# Designing a nanobody against an MGMT family protein

The target is an MGMT family protein from the Cyanobacteriota/Melainabacteria group.

Target sequence: MTLPAKVKKSKNLSPFEHVYEIVRKIPRGKVCTYGEISRRMNKRLSAAAVGWAMNALGNEKTVSKYNSDNVPWHRVINSKGKLSTHHESAELGDDGRPFKLQRVLLEKEGVRFGRDESIDLNEFLWTE

Starting nanobody, numbered sequentially along the chain: QVQLVESGGGLVQAGDSLRLSCAASGRTFSNMTMGWFRQAPGKERERVASIIWVVGKADYADSVKGRFTISRDNAKRTLYLQMNTLKPEDTAVYYCAAKLVFRGTYWGQGTQVTVSS

Here is the predicted structure of the unmutated complex.
């Protein structure tokens, strides 16, 4: 009987809450992939379903302690080292797109983007 | 929920200045983009200016560049539009909008700006 504290916290979490707790642990200036989050939760959710958990952070109708301000969703990227493209409202132009905001937030943390708009996973991937 | 309330509209002469304000209330705003839109009678709503809240990076429609300035005050949770050198074609209802990550766009009620010759 010696489960790590991290494992004990996950036992009482819904699948999406489990994703958010893993994402909260991603250090500033580091990134993690949807697939690696899936792996860290023993594939309780697929990588695609981890993506759905990120989108659900916008749900205002639930009384949830998780939201887009306190879950560092911007640190989650795809396995090619790129920001996921999602369809966005054009009402606020390019500056209103989540992927542009995600880049701004990551660059503010010291994450660099190459000429192909990818992040070097050898340098920035959370390896703990 | 985000609630947006515009103020500062009115009737002015061509060449005058106005400053619009948009008070934001509700959930936190660090992860959002805000903007000003306007709609003249019989026309489609158009973007006037936008700002990425966390860094203050602004973008402008060509028709207002050099005349309008968007800014924000994080402590007051307020968005501003300074409109200088107003022209009759700037006459419209001006709307404040906020786009939060993973959410739809929130709109204010609008404030009328009328610029007479």
């Amino acid at each position: 009987m010696t489960l790590p504290a991290k494992v004990k916290k996950s036992k009482n979490l819904s699948p999406f809450e489990h994703v958010y707790e893993i994402v909260r642990k991603i250090p500033r200036g580091k990134v993690c992939t949807y697939g690696e989050i899936s792996r860290r939760m023993n594939k309780r959710l697929s990588a695609a379903a981890v993506g759905w958990a990120m989108n659900a952070l916008g749900n205002e109708k639930t009384v949830s302690k998780y939201n887009s301000d306190n879950v560092p969703w911007h640190r989650v990227i795809n396995s090619k080292g790129k920001l996921s493209t999602h369809h966005e409202s054009a009402e606020l132009g390019d500056d209103g797109r989540p992927f542009k905001l995600q880049r701004v937030l990551l660059e503010k943390e010291g994450v660099r983007f190459g000429r192909d708009e990818s992040i070097d996973l050898n340098e920035f991937l959370w390896t703990e | 929920q985000v609630q947006l309330v515009e103020s500062g509209g009115g009737l002015v002469q061509a060449g005058d200045s106005l400053r619009l304000s948009c008070a934001a209330s509700g959930r936190t705003f660090s992860n959002m983009t805000m903007g000003w839109f306007r709609q003249a009678p019989g026309k489609e709503r158009e973007r006037v200016a936008s700002i990425i809240w966390v860094v203050g990076k602004a973008d402008y429609a060509d028709s207002v560049k050099g005349r309008f300035t968007i800014s924000r005050d994080n402590a007051k949770r307020t968005l501003y539009l300074q409109m200088n050198t107003l022209k009759p074609e700037d006459t419209a209802v001006y709307y404040c909008a906020a786009k939060l990550v993973f959410r739809g766009t929130y709109w204010g009620q609008g404030t009328q700006v009328t610029v007479s010759s």

Every structure here is a computed model, and every binding outcome is a prediction drawn from those models, not a measurement.

## The binder's loops

Problem: The binder's Ser30, in CDR1, hydrogen-bonds to target Asp69. Is Ser30Gly predicted to let the binder engage the target more strongly?

Solution: No, about as strongly, so the starting design remains the baseline. Gly30 bonds to Asp69 through its backbone, suggesting that the hydroxyl is dispensable.

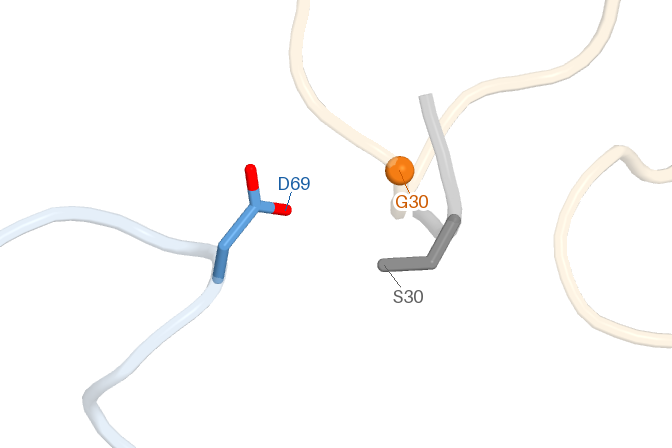
Ser30Gly beside target Asp69, with the old side chain gray, the new one orange and target residues blue. Throughout, dashed lines are the polar contacts of just the one model drawn; a bond that most other predictions lack is treated as absent in the text.

Problem: In CDR3, Arg103 lies against target Gly58 and Glu60, hydrogen-bonding to the first's backbone and forming a salt bridge with the second. For predicted binding, is Arg103Lys an upgrade or a downgrade?

Solution: Neither; a sideways move, which is not kept. Lysine retains everything but the salt bridge, so that bridge probably contributes little.

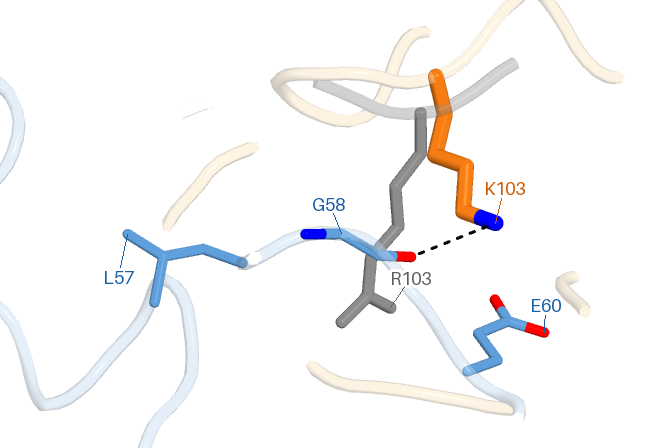
Arg103Lys with target Leu57, Gly58 and Glu60.

Problem: In CDR2, Val55 touches target Val104, and Asp59 sits near the like-charged target Asp95. CDR3's Phe102 nestles among target Met54, Asn55, Leu57 and Trp73. Briefly: Val55Tyr, Asp59His and Phe102Asp, and predicted binding?

Solution: They impair it severely, leaving no reliable model of the complex, and the baseline stands. Putting a charge into a largely hydrophobic patch makes Asp102 a plausible culprit, but the three effects cannot be separated.

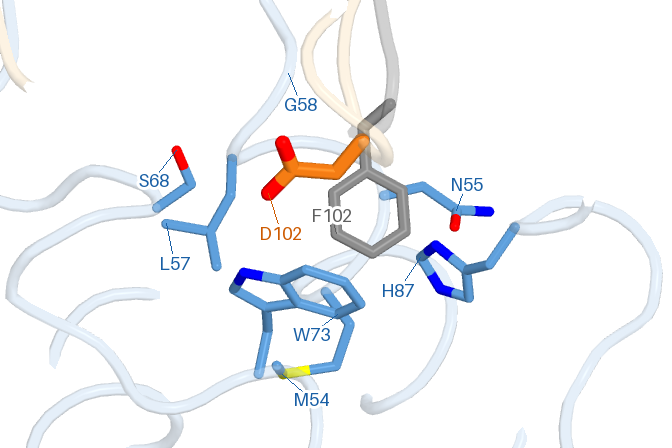
Phe102Asp with target residues including Met54, Asn55, Leu57 and Trp73.

Problem: In CDR1, Asn31 hydrogen-bonds to target Asp69 and the Ser68 backbone, and Thr33 rests on target Leu92. Arg103 still meets target Gly58 and Glu60. Will Asn31Ile, Thr33Ser and Arg103Ser strengthen predicted engagement?

Solution: No, they weaken it and are dropped. The binder's placement becomes uncertain. Isoleucine cannot make asparagine's side-chain hydrogen bonds and serine offers less packing surface than threonine, either of which might matter.

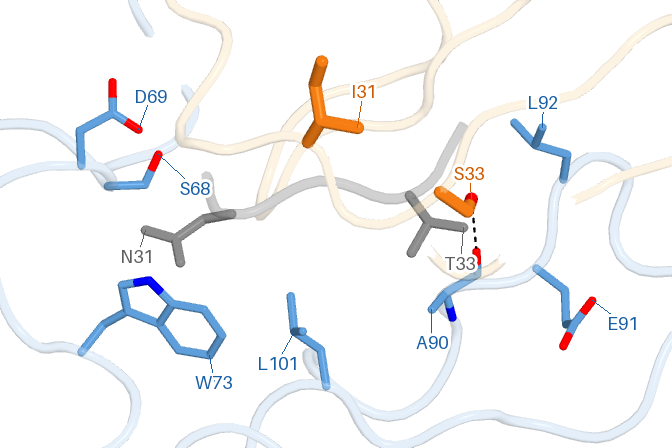
Thr33Ser and Asn31Ile with target residues including Ser68, Asp69 and Leu92.

Problem: CDR1's Thr28 contacts and hydrogen-bonds to target Asp69, which the binder's Phe29 only grazes. Are Thr28Arg and Phe29Leu, combined with Arg103Ser beside target Gly58 and Glu60, a predicted upgrade or downgrade?

Solution: An upgrade, and the new baseline. Arg28 lies against Asp69 and bonds to it through its backbone, Leu29 makes no lasting contact, and Ser103 keeps only the Gly58 backbone bond. The binder's Ser30 loses Asp69, but its Arg27 now packs there, while its Val54 reaches target Lys108 and its Lys57 pairs with target Asp95. No single mutation earns the credit, though position 103 apparently needs no positive charge.

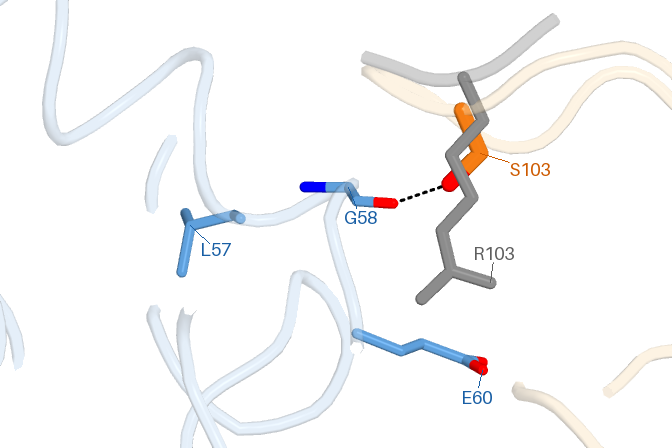
Arg103Ser with target Leu57, Gly58 and Glu60.

## CDR1 and its neighbors

Problem: The binder's Arg28 now rests against target Asp69. Briefly: Arg28Asp and predicted binding?

Solution: It impairs it, so arginine stays. Asp28 places one negative charge near another, and the binder's Arg27 loses contacts with target Asn67, Ser68 and Asp69. Repulsion probably pushes this stretch of loop away.

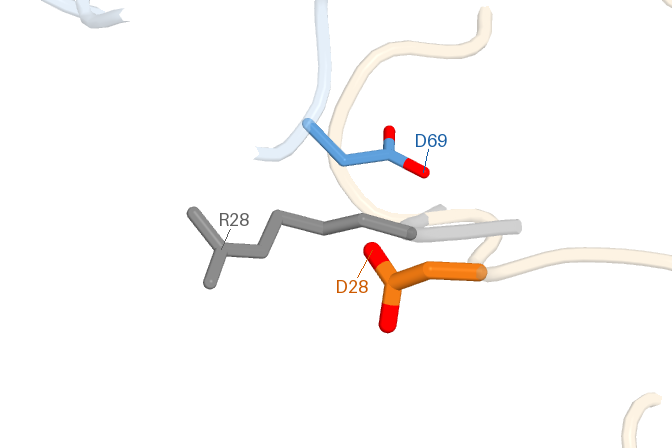
Arg28Asp beside target Asp69.

Problem: In this baseline, the binder's Ser30 only brushes target Leu101 and Leu105. Is Ser30Asp expected to make the binder engage more strongly?

Solution: Yes, more strongly, and it joins the baseline. Asp30 is just as peripheral, so its own contacts do not explain the gain. A salt bridge appears between binder Lys99 and target Glu88, hinting at an indirect effect.

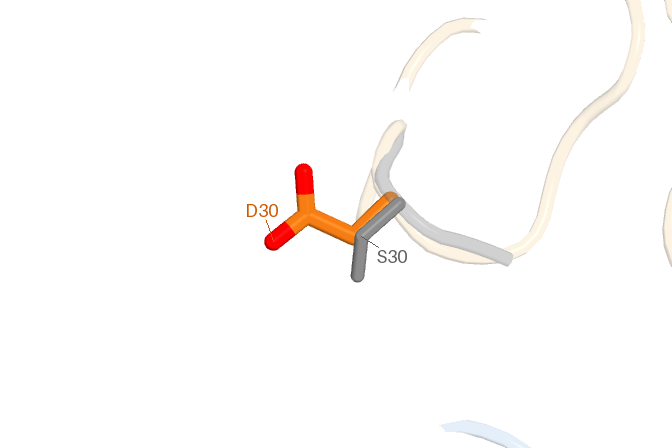
Ser30Asp, with no target residue near enough to draw.

Problem: The binder's Arg27 touches target Asn67, hydrogen-bonds to Ser68 and forms a salt bridge with Asp69. Its Lys57 pairs with target Asp95, and its Phe102 fills the patch around target Trp73, now including Thr85. Are Arg27Ser, Lys57Gly and Phe102Ser a predicted upgrade or downgrade?

Solution: A steep downgrade, with no dependable docking position, so the baseline holds. Two salt bridges and an aromatic anchor go at once, and any of these losses could contribute.

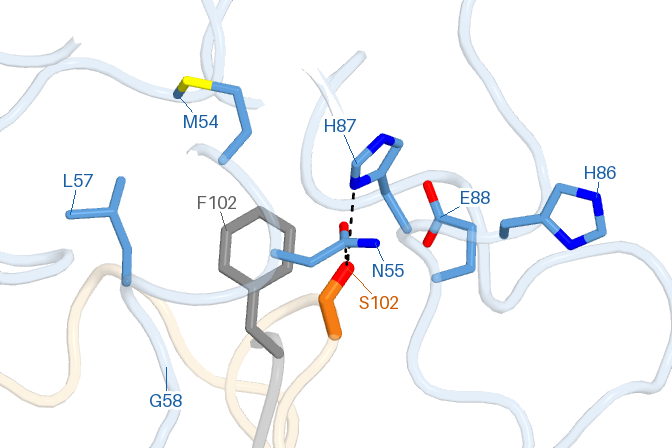
Phe102Ser with target residues including Met54, Asn55 and Leu57.

Problem: Arg28 contacts target Asp69, while CDR3's Ala98 and Leu100 skim target Leu92 and Ser68, respectively. Briefly: Arg28Lys, Ala98Thr and Leu100Asn, and predicted binding?

Solution: They impair it greatly and are discarded. Lys28 preserves arginine's contacts, Thr98 stays marginal, and Asn100 gains a hydrogen bond to Ser68. However, binder Lys99 loses target Glu88 and binder Ser103 loses target Gly58, so CDR3 may have shifted.

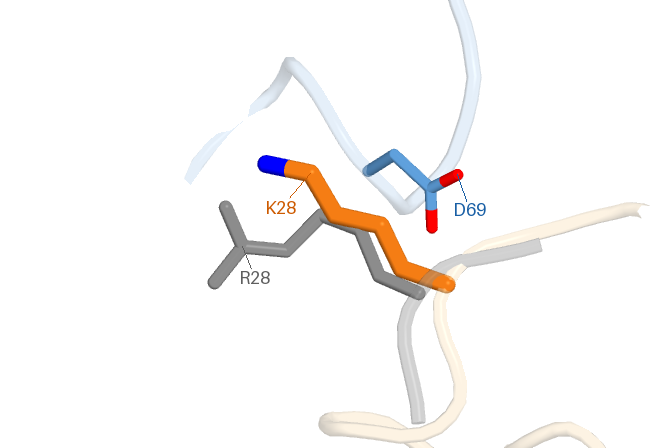
Arg28Lys beside target Asp69.

## CDR2 and CDR3

Problem: CDR2's Ser50 hydrogen-bonds to the backbone of target Leu92. Does the model have Ser50Thr engaging the target more strongly?

Solution: No, about as strongly, and serine stays. Threonine trades the hydrogen bond for packing against Leu92, apparently an even exchange.

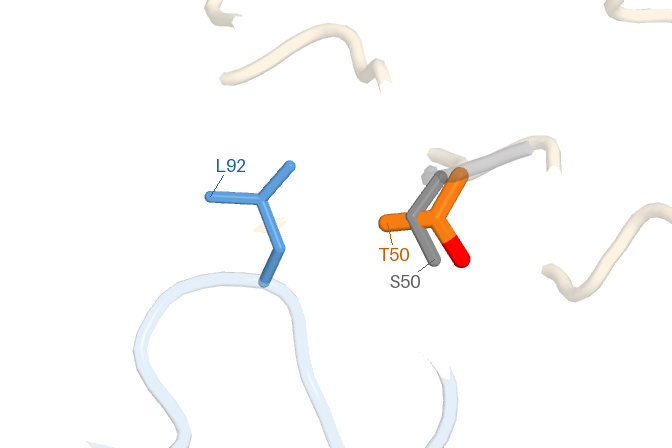
Ser50Thr beside target Leu92.

Problem: The binder's Phe102 sits among target Met54, Asn55, Leu57, Trp73 and Thr85. Is Phe102Tyr a predicted upgrade or downgrade?

Solution: An upgrade, which becomes the baseline. Tyr102 keeps all that packing and adds a hydrogen bond from its backbone, not its hydroxyl, to target Glu88. The binder's Lys99 and Val101 gain target Pro98, while its Thr33 and Ile52 lose target Asp95 and its Asp59 approaches that like charge. The ring probably preserves the anchor while the loop settles differently.

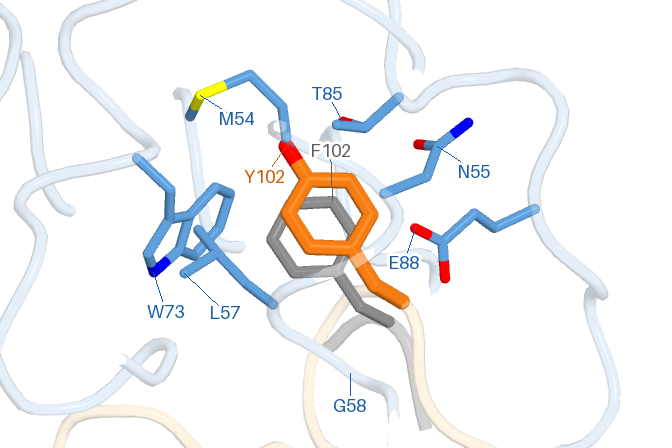
Phe102Tyr with target residues including Met54, Leu57, Trp73 and Glu88.

Problem: The binder's Ser50 now both hydrogen-bonds to and leans on target Leu92. Briefly: Ser50Gly and predicted binding?

Solution: It impairs it and is not kept. Gly50 has no stable contact, and binder Lys57 loses its salt bridge to target Asp95. New contacts with target His87 and Phe99 apparently fail to compensate. A small side chain here likely helps seat CDR2.

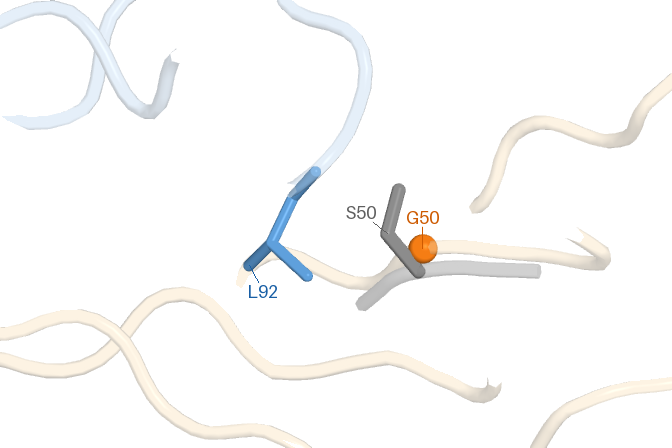
Ser50Gly beside target Leu92.

Problem: The binder's Asn31 bonds to target Ser68 and Asp69, its Ile52 grazes target Asp95, Lys100, Leu101 and Val104, and its Tyr102 occupies the patch around target Trp73. Will Asn31Asp, Ile52Phe and Tyr102Leu strengthen predicted engagement?

Solution: No, they weaken it drastically, and the baseline is unchanged. No trustworthy complex emerges. Asp31 might repel Asp69, Phe52 might crowd its neighbors, and Leu102 lacks the ring, but none is tested alone.

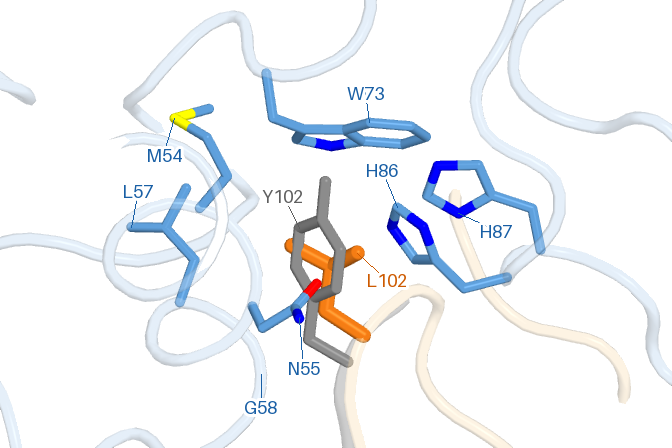
Tyr102Leu with target residues including Met54, Leu57 and Trp73.

## Around target Glu91 and Leu92

Problem: CDR1's Gly35 barely reaches target Leu92, Ser50 bonds to that residue's backbone, and CDR3's Thr105 hydrogen-bonds to target Glu91. Are Gly35Arg, Ser50Thr and Thr105Leu a predicted upgrade or downgrade?

Solution: A downgrade, so they are set aside. Arg35 bonds to target Ser89 and pairs with Glu91, Thr50 shifts to Glu91 and target Phe99, and Leu105 makes no sustained contact. The binder's Thr33 loses Leu92, and its framework Phe37 loses Glu91. Making room for arginine may cost more than the new bonds repay.

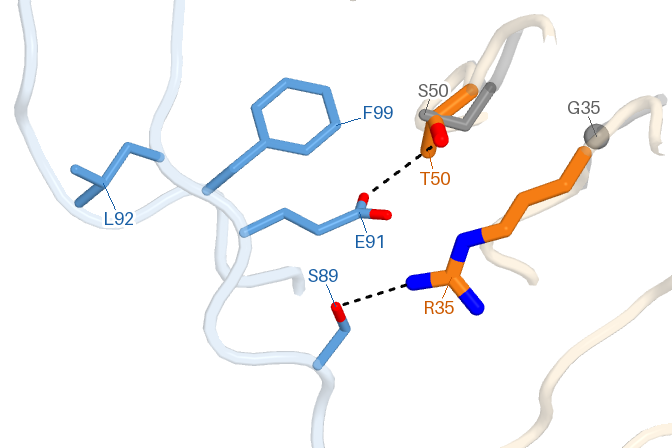
Ser50Thr and Gly35Arg with target Ser89, Glu91, Leu92 and Phe99.

Problem: The binder's Met32 and Leu100 lightly touch target Leu101 and Ser68, respectively, and its Ser50 holds target Leu92. Briefly: Met32Ile, Ser50Ile and Leu100Phe, and predicted binding?

Solution: They impair it sharply and are not kept. Ile32 remains marginal, Phe100 finds no steady partner, and Ile50 contacts Leu92 and target Phe99 without the hydrogen bond. The binder's Arg27 and Arg28 lose contacts around target Asp69, so the added bulk may tilt the binder.

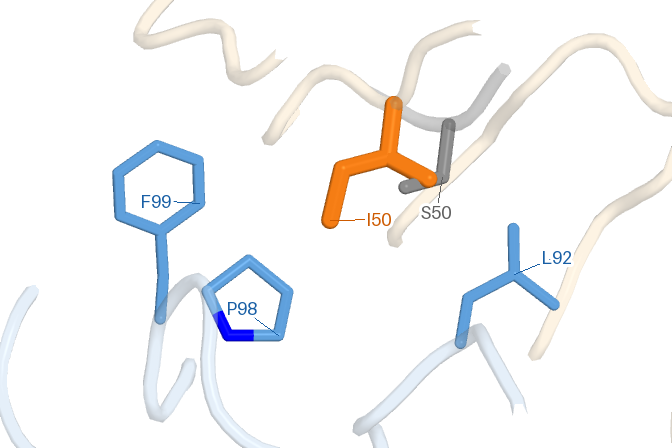
Ser50Ile with target Leu92, Pro98 and Phe99.

## What the target wants

The best design carries Thr28Arg, Phe29Leu, Ser30Asp, Phe102Tyr and Arg103Ser, and is predicted to bind far better than the start.

Final sequence: QVQLVESGGGLVQAGDSLRLSCAASGRRLDNMTMGWFRQAPGKERERVASIIWVVGKADYADSVKGRFTISRDNAKRTLYLQMNTLKPEDTAVYYCAAKLVYSGTYWGQGTQVTVSS

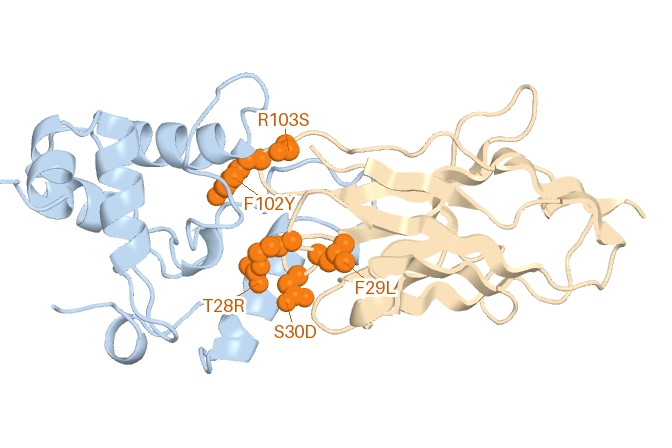
The final complex, with the target pale blue, the binder pale orange and side chains that differ from the start as orange spheres.

The predictions favor an aromatic ring at binder position 102, preferably tyrosine, against target Met54, Leu57 and Trp73. Around target Asp69, they favor positive or neutral hydrogen-bonding residues, as in the binder's Arg27, Arg28 and Asn31. Aspartate helps at the peripheral position 30, for unclear reasons.

Target Leu92 is cradled by the binder's Thr33, Phe37, Arg47 and Ser50, and position 50 appears to suit a small hydroxyl side chain. The best model also pairs binder Lys57 and Lys99 with target Asp95 and Glu88, respectively. Serine suffices at binder position 103.

The predictions argue against an acid at binder position 28 and glycine at 50. Less certainly, since these changes come only in combinations, they discourage removing the ring at 102, replacing Asn31 or Leu100, or crowding the surface around target Leu92.